# Minibinder variants against NifB

The target is the FeMo cofactor biosynthesis protein NifB from Clostridium.

Target sequence: MSYKVAFASTDGKVVNEHFGRARQFHIVEIDDKDYKVIESRENIPPCNDFQHTEDGIINSIKLIEDCKAVFIARIGQGALNEVEASGIQAIEAPYFIEDIIDNLINSKVKLFDERE

Starting binder sequence: QPREYKAVEFETKSGETWRATALYDDGEYEFMLYKRNPNRLSRPPLSPREQLLQLLGFSEEDADEVERLGRQGDLEAVERIIQNQ

Folding the sequences together gives this model.
């Protein structure tokens, strides 16, 4: 069984984008022993020039609605509430993406939390 | 323009591999420090101060200094200090 996760990153190497300023999400499909880079999805950031709208947050969520989780460098409480209300787990993880993927593969029964 | 960041990987004397990132945002760096292949990545992530105190055994004074250097983006200095621990 496989699932998708999204990474807020400028280069696909480090999670370096805040949710409110992320211009793209890298989508990776995780299964039992492996992963596959699927695509990069362009995003209009919810917080543009120190402004944000709730419509912008909802549009960014729709862009990743097929993902089980989104990894971001930072997320504000309002956006966090909206992301989690839509069924996506938001995880602040300013790490190398390969380390996150290794953790997901090696801990396949968990997504950093045992609530699954 | 791509958002600037710095990143380093190094080994401690005990042979453990550590990584640090410094993510530039409006005049300063958001600093993160962690052991590669941690047993479980926390949510929220452990702060660099918590890593230094709890996992690397630094005093509070020395942990504050390493954190200050990381926030300045001086990951080479962070690496040197941790490797000499």
């Amino acid at each position: 069984m496989s699932y998708k996760v999204a990474f807020a990153s400028t280069d696909g190497k480090v999670v370096n984008e805040h949710f409110g300023r992320a211009r793209q999400f890298h989508i990776v499909e995780i299964d039992d022993k492996d992963y596959k880079v699927i695509e990069s999805r362009e995003n209009i950031p919810p917080c543009n020039d120190f402004q944000h709208t709730e419509d912008g947050i909802i549009n960014s969520i729709k862009l990743i609605e097929d993902c089980k989780a989104v990894f971001i460098a930072r997320i504000g409480q309002g956006a966090l509430n909206e992301v989690e209300a839509s069924g996506i787990q938001a995880i602040e993880a300013p790490y190398f993406i390969e380390d996150i993927i290794d953790n997901l593969i090696n801990s396949k029964v968990k997504l950093f939390d045992e609530r699954e | 323009q791509p958002r600037e960041y710095k990143a380093v990987e190094f080994e401690t004397k005990s042979g453990e591999t550590w990584r640090a990132t410094a993510l530039y945002d409006d005049g300063e760096y958001e600093f993160m420090l962690y052991k590669r292949n941690p047993n479980r990545l926390s949510r929220p992530p452990l702060s660099p101060r918590e890593q230094l105190l709890q996992l690397l055994g630094f005093s509070e004074e020395d942990a504050d200094e390493v954190e200050r250097l990381g926030r300045q983006g001086d990951l080479e200095a962070v690496e040197r200090i941790i490797q000499n621990q």

Nothing here is measured in a lab: every structure and every effect is a computed prediction.

Round 1. R19I+P45K is predicted to bind far more loosely than the parent sequence, meaning the best design so far, here the starting binder. Binder Arg19, on strand 2, lies against target Phe96 and forms salt bridges with Glu98 and Asp99, while binder Pro45, in a loop, only grazes target Tyr95. Isoleucine cannot pair with those acids, but the variant has no reliable modelled pose, and this round alone cannot divide the blame.

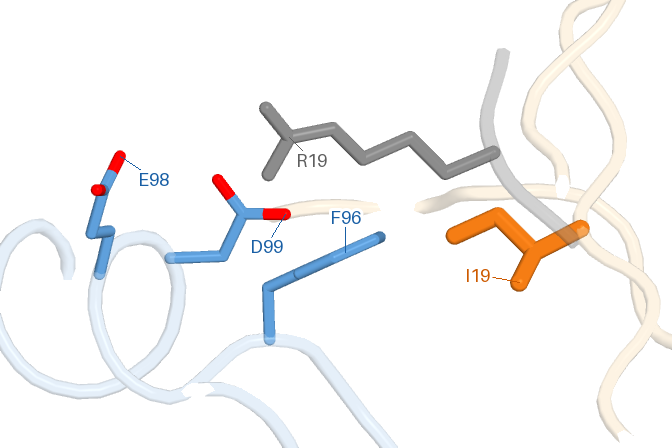
R19I near target Phe96, Glu98 and Asp99, with the old side chain in gray, the new one in orange and target residues in blue. Each close-up shows one of several predicted models, with close polar atoms joined by dashes; some don't hold up in repeat predictions, and the text doesn't count them.

Round 2. R19I alone weakens predicted affinity for the target, again leaving the binder's placement uncertain. Isoleucine suits a strand and could still meet an aromatic ring, but it lacks arginine's reach and charge, so the salt bridges to target Glu98 and Asp99 are the likely loss. The drop is smaller than in round 1, suggesting that P45K adds harm there.

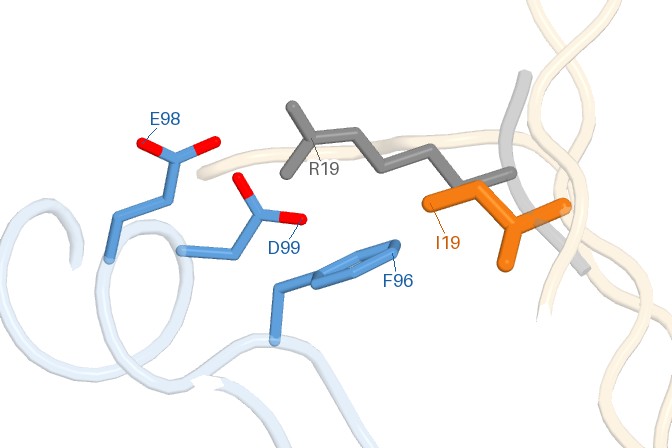
R19I beside target Phe96, Glu98 and Asp99.

Round 3. L23F versus the parent sequence: the advantage in predicted binding goes to the parent. Binder Leu23, on strand 2, rests against target Asn16. No dependable pose shows where the phenylalanine goes, though a larger, rigid ring may fit poorly in the space that leucine fills.

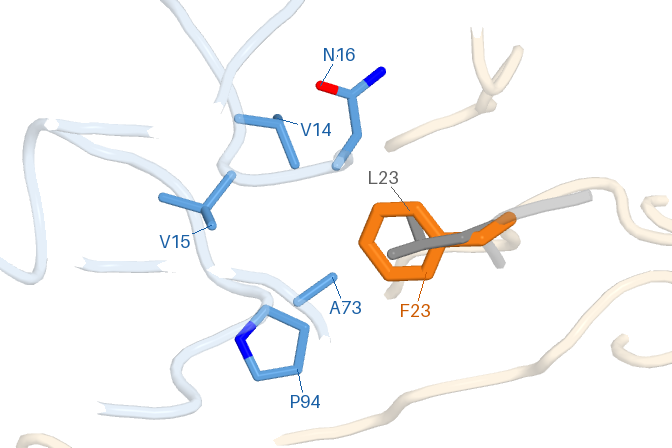
L23F among target Val14, Val15, Asn16, Ala73 and Pro94.

Round 4. With Y5H+L41H, the binder's predicted hold on the target loosens greatly. Binder Tyr5, on strand 1, hydrogen-bonds to target Asp11 and touches Val14 and Asn16. Binder Leu41, in a loop, sits against target Tyr95, Ile100 and Asn103. Histidine is shorter than tyrosine and more polar than leucine, so either site could suffer, and the variant cannot be placed with confidence.

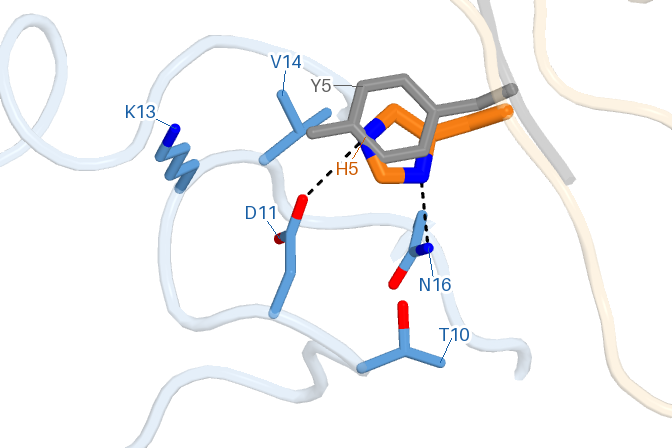
Y5H near target Thr10, Asp11, Lys13, Val14 and Asn16.

Round 5. Y5F is expected to give a looser binder than the parent sequence. The mutation keeps the ring of binder Tyr5 and removes only its hydroxyl. Although the new pose is uncertain, so small a change points to the hydrogen bond with target Asp11 as a useful contact.

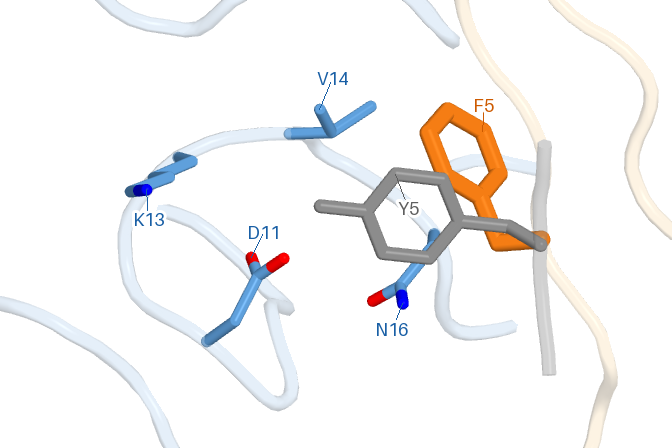
Y5F near target Asp11, Lys13, Val14 and Asn16.

Round 6. M32F improves predicted affinity for the target and is carried forward. Binder Met32, on strand 3, touches target Pro94 and Tyr95, whereas phenylalanine touches only Pro94. Elsewhere, binder Leu41 gains target Phe71 and loses Asn103, and binder Arg43 comes against target Pro94. Aromatic rings often stack well on proline, which may help in this pose, but the gain could also come from the altered loop contacts.

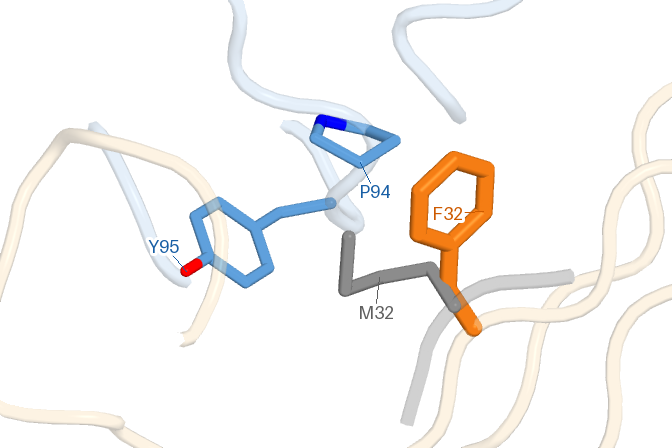
M32F beside target Pro94 and Tyr95.

Round 7. T21R+L41F versus the parent sequence: predicted binding favors the parent by a wide margin. Binder Thr21, on strand 2, hydrogen-bonds to the backbone of target Pro94 and touches Phe96. Binder Leu41 now lies among target Phe71, Ile91, Leu104 and Val109. Both replacements are bulkier and may crowd their sites, but with no trustworthy pose and no separate test, neither can be singled out.

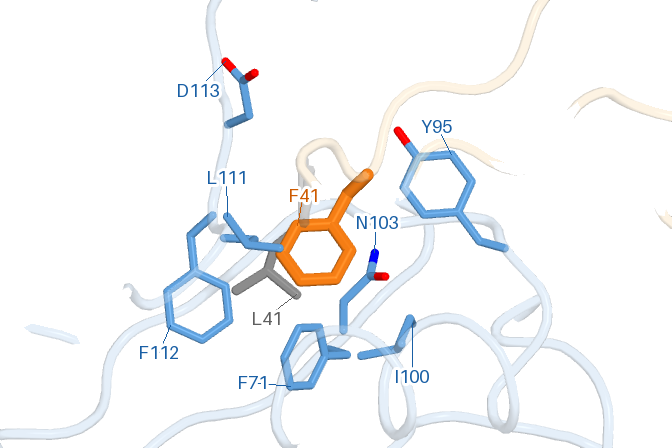
L41F with target residues including Phe71, Tyr95, Ile100, Asn103 and Leu111.

Round 8. With R3Y+F32P, the modelled hold on the target loosens sharply. Binder Arg3, in a loop, forms a salt bridge with target Glu17, bonds through its backbone to Asn16, and touches Thr10, Arg21 and Arg23. Tyrosine keeps only the Arg21 contact. Binder Pro32 still meets target Pro94, but binder Arg43 loses a backbone hydrogen bond with target Glu92. Proline lacks the amide hydrogen used in strand pairing, so a distorted strand 3 may compound the lost salt bridge.

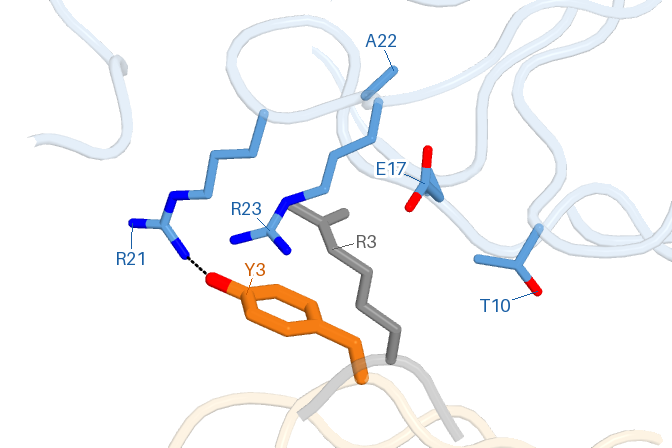
R3Y near target Thr10, Glu17, Arg21, Ala22 and Arg23.

Round 9. L23Y+R36E is predicted to bind much more loosely than the parent sequence. Binder Leu23 fits against target Asn16 and Pro94, and binder Arg36, in a loop, forms salt bridges with target Glu98 and Asp99. The variant has no reliable pose. Glutamate would be expected to repel those acids, and tyrosine adds a ring where phenylalanine fares poorly in round 3, so both may contribute.

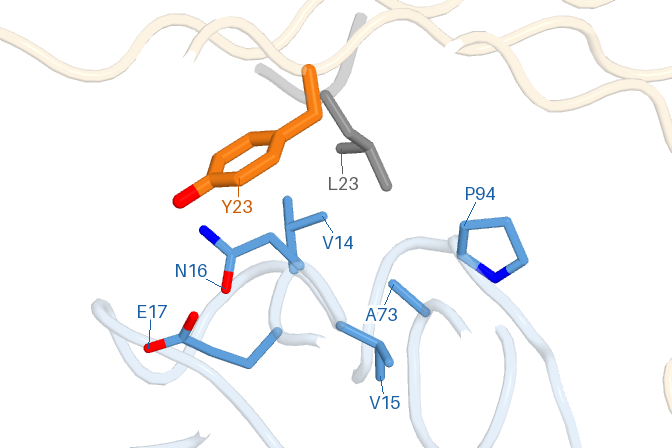
L23Y among target Val14, Val15, Asn16, Glu17, Ala73 and Pro94.

Round 10. R3Y alone weakens computed affinity for the target. The tyrosine touches target Thr10 and hydrogen-bonds to Arg23, but the salt bridge to Glu17 and the backbone bond to Asn16 are gone. Binder Arg36 also trades target Glu98 for Asp102. In this pose the new contacts apparently do not repay the old ones. The milder drop compared with round 8 suggests that F32P does damage of its own.

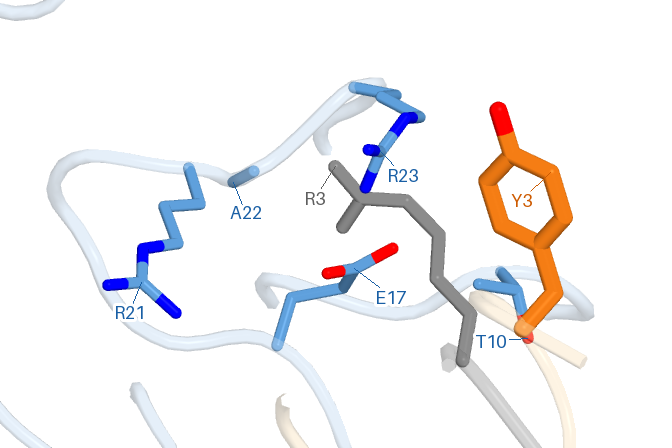
R3Y beside target Thr10, Glu17, Arg21, Ala22 and Arg23.

Round 11. Y34R versus the parent sequence: the predicted advantage lies with the parent. Binder Tyr34, on strand 3, rests on target Tyr95 and Asp99, and hydrogen-bonds to Asp99 and the backbone of Phe96. Arginine retains only the Tyr95 contact and makes no salt bridge with Asp99. Binder Arg19 also leaves target Phe96, and binder Glu9 comes near the like-charged target Asp99. A flexible, charged side chain seems a poor match for this partly aromatic surface.

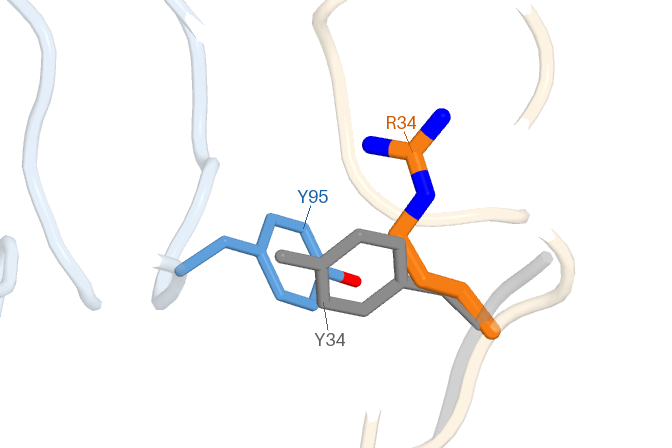
Y34R beside target Tyr95, with the old binder laid onto the new pose.

Round 12. With Y34F, the predicted hold on the target is essentially unchanged, and the parent sequence stays. Phenylalanine keeps the contact with target Tyr95 and gives up the hydrogen bonds, just as arginine does, while binder Arg36 loses its salt bridge to target Glu98. The hydroxyl therefore looks dispensable here, and round 11 more likely reflects added charge or lost nonpolar packing.

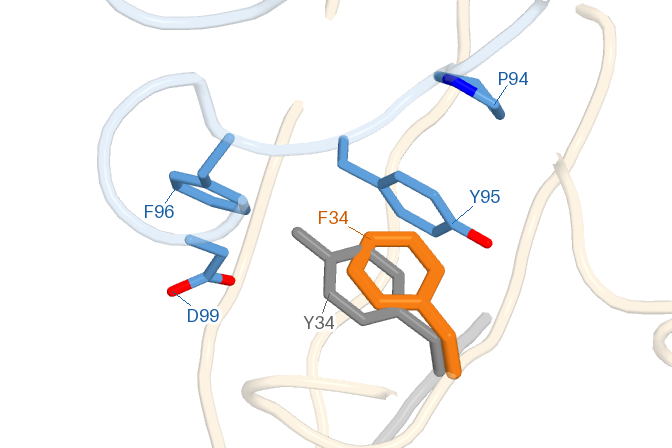
Y34F near target Pro94, Tyr95, Phe96 and Asp99.

Round 13. L41R is modelled as a looser binder than the parent sequence. Binder Leu41 nestles among target Phe71, Ile91, Leu104 and Val109, whereas arginine only brushes Ser107, Lys108 and Val109. The pose shifts, and binder Ser42 and Arg43 lose backbone hydrogen bonds to target Tyr95 and Glu92, respectively. Burying a charge is costly, which probably deprives the loop of its hydrophobic anchor.

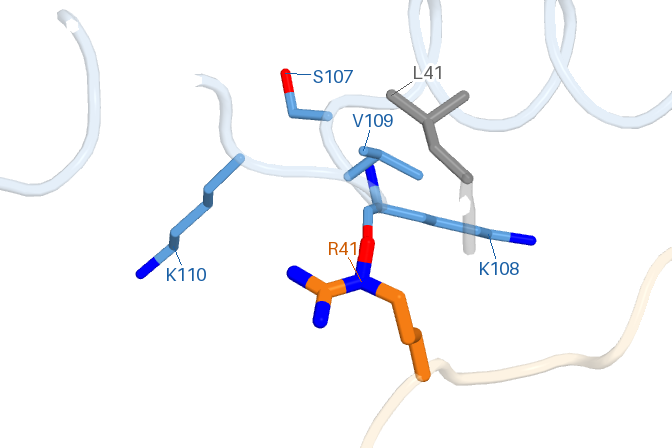
L41R near target Ser107, Lys108, Val109 and Lys110, with the old binder laid onto the new pose.

Round 14. E30D+L41W improves predicted affinity for the target, and both mutations join M32F in the parent sequence. On strand 3, the salt bridge from binder Glu30 to target Arg74 gives way to a hydrogen bond from the shorter aspartate to target His18. The broad ring of binder Trp41 spans target Tyr95, Asp99, Ile100, Asn103 and Leu111. The binder settles into a different pose, where its Arg19 pairs with target Asp11 and its Tyr5 exchanges target Val14 for Thr10. Either mutation, or the two together, could account for the gain.

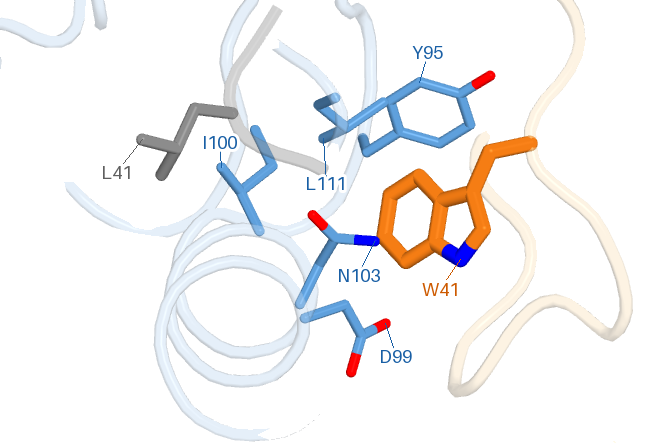
L41W among target Tyr95, Asp99, Ile100, Asn103 and Leu111, with the old binder laid onto the new pose.

Round 15. R3P versus the parent sequence is a tie in predicted binding, and the mutation is not kept. Binder Arg3 pairs with target Glu17 but also lies against the positively charged Arg23. Proline makes no lasting contact, while neighboring binder Glu4 gains a salt bridge with target Arg23. That new pair and the relief of repulsion may offset the loss in this pose.

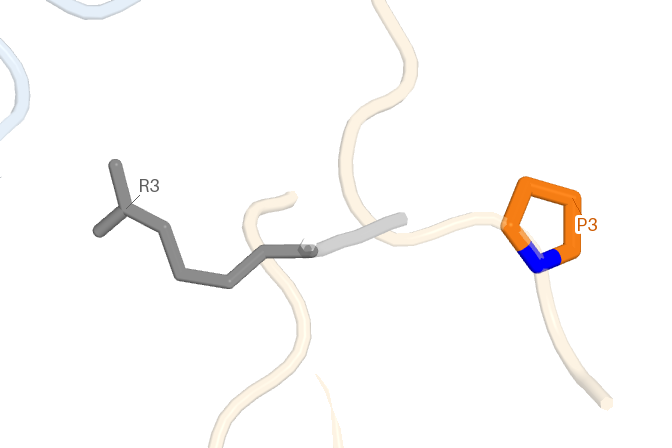
R3P, with the old binder laid onto the new pose and no target residue close enough to draw.

Round 16. With Q1Y+D30H, the computed hold on the target loosens greatly. At the binder's N-terminus, Gln1 bonds through its backbone to target Arg23, and tyrosine finds no steady partner. Binder His30 hydrogen-bonds to target Arg74 instead of His18. The pose shifts, returning binder Tyr5 to target Val14 and Asn16. Losing the His18 contact may undo the arrangement reached in round 14, though the two mutations are not separated.

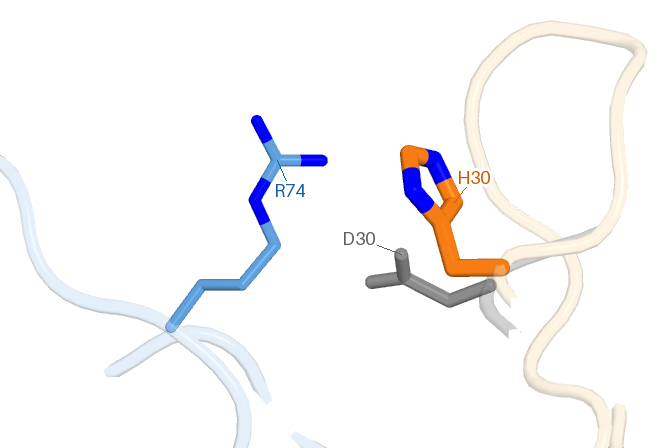
D30H beside target Arg74, with the old binder laid onto the new pose.

Round 17. R36H is predicted to bind far more loosely than the parent sequence. Binder Arg36 lies on target Phe96 and forms salt bridges with Glu98 and Asp99. Histidine manages only a hydrogen bond to Asp99, and the binder moves on the target. Since histidine is shorter and mostly uncharged at neutral pH, this acidic patch appears to need a long, positive side chain.

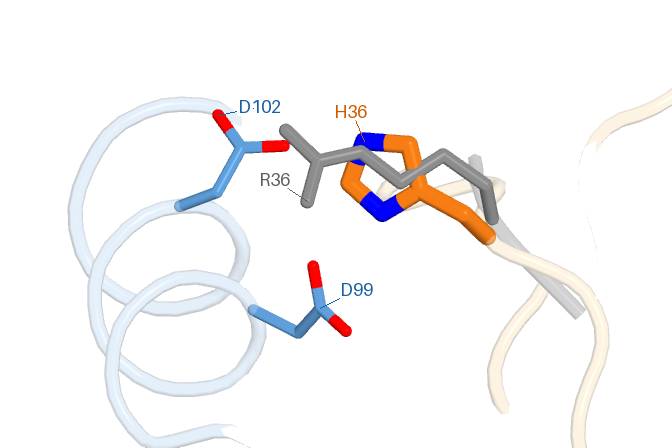
R36H near target Asp99 and Asp102, with the old binder laid onto the new pose.

Round 18. F32M leaves predicted affinity about as it is, so the parent sequence keeps Phe32. The ring touches target Ala73, Arg74 and Pro94, while methionine reaches only Pro94. The contacts do not explain why this costs so little. The benefit of phenylalanine in round 6 seems to depend on the earlier sequence and pose.

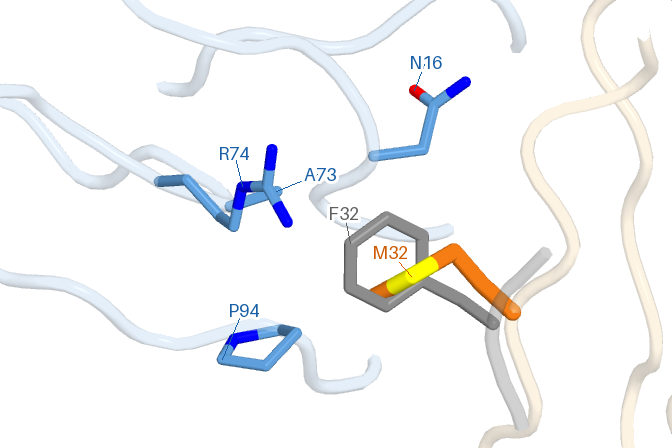
F32M near target Asn16, Ala73, Arg74 and Pro94.

Round 19. Y34I versus the parent sequence: predicted binding comes out even, and the parent stays. Binder Tyr34 now sits among target Val14, Val15, Pro94, Tyr95 and Phe96, and hydrogen-bonds to the Val15 backbone. Isoleucine keeps all these neighbors except Val15, though binder Arg36 loses its salt bridge to target Asp99. Together with Y34F, this suggests that nonpolar bulk matters more here than a hydroxyl or a ring.

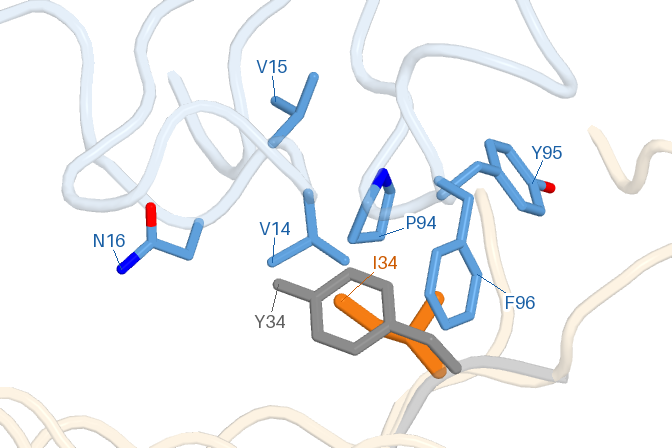
Y34I among target Val14, Val15, Asn16, Pro94, Tyr95 and Phe96.

The best design overall is the round 14 variant, which carries E30D+M32F+L41W and is predicted to bind far better than the starting binder.

Final binder sequence: QPREYKAVEFETKSGETWRATALYDDGEYDFFLYKRNPNRWSRPPLSPREQLLQLLGFSEEDADEVERLGRQGDLEAVERIIQNQ

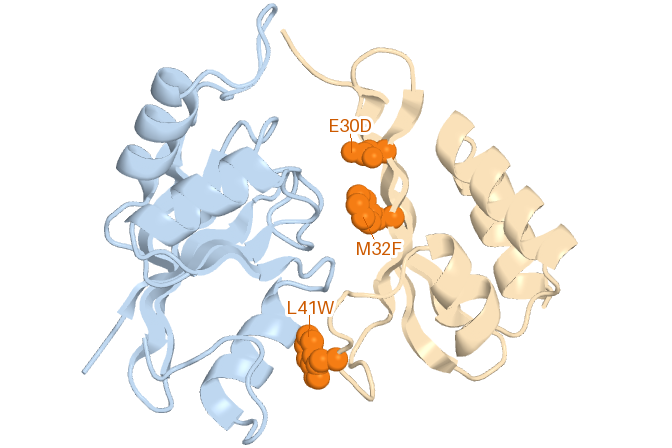
The whole final complex, with the target in pale blue, the binder in pale orange and the side chains changed by E30D+M32F+L41W as orange spheres.

Against NifB, the predictions favor a binder that covers target Pro94, Tyr95 and Phe96 with nonpolar side chains and meets the surrounding acids with arginines and hydrogen-bond donors. Single mutations give the clearest support to binder Arg36, which faces target Glu98 and Asp99. They also support binder Arg19 and the hydroxyl of Tyr5, both tested in the starting pose and both bonded to target Asp11 in the final one.

For packing, the predictions favor leucine over an aromatic ring at binder position 23, and tyrosine, phenylalanine or isoleucine at 34. Position 32 takes phenylalanine, with methionine about as good in the final sequence. Binder Asp30 against target His18 and binder Trp41 against target Tyr95, Ile100 and Leu111 are favored as a pair. Binder position 3 is less clear-cut, since tyrosine hurts in the earlier pose and proline is tolerated in the later one.

The predictions disfavor taking the positive charge from binder position 19 or 36, removing the hydroxyl at 5, and putting arginine at the hydrophobic positions 34 and 41. On less direct evidence, they also disfavor proline at position 32 within strand 3.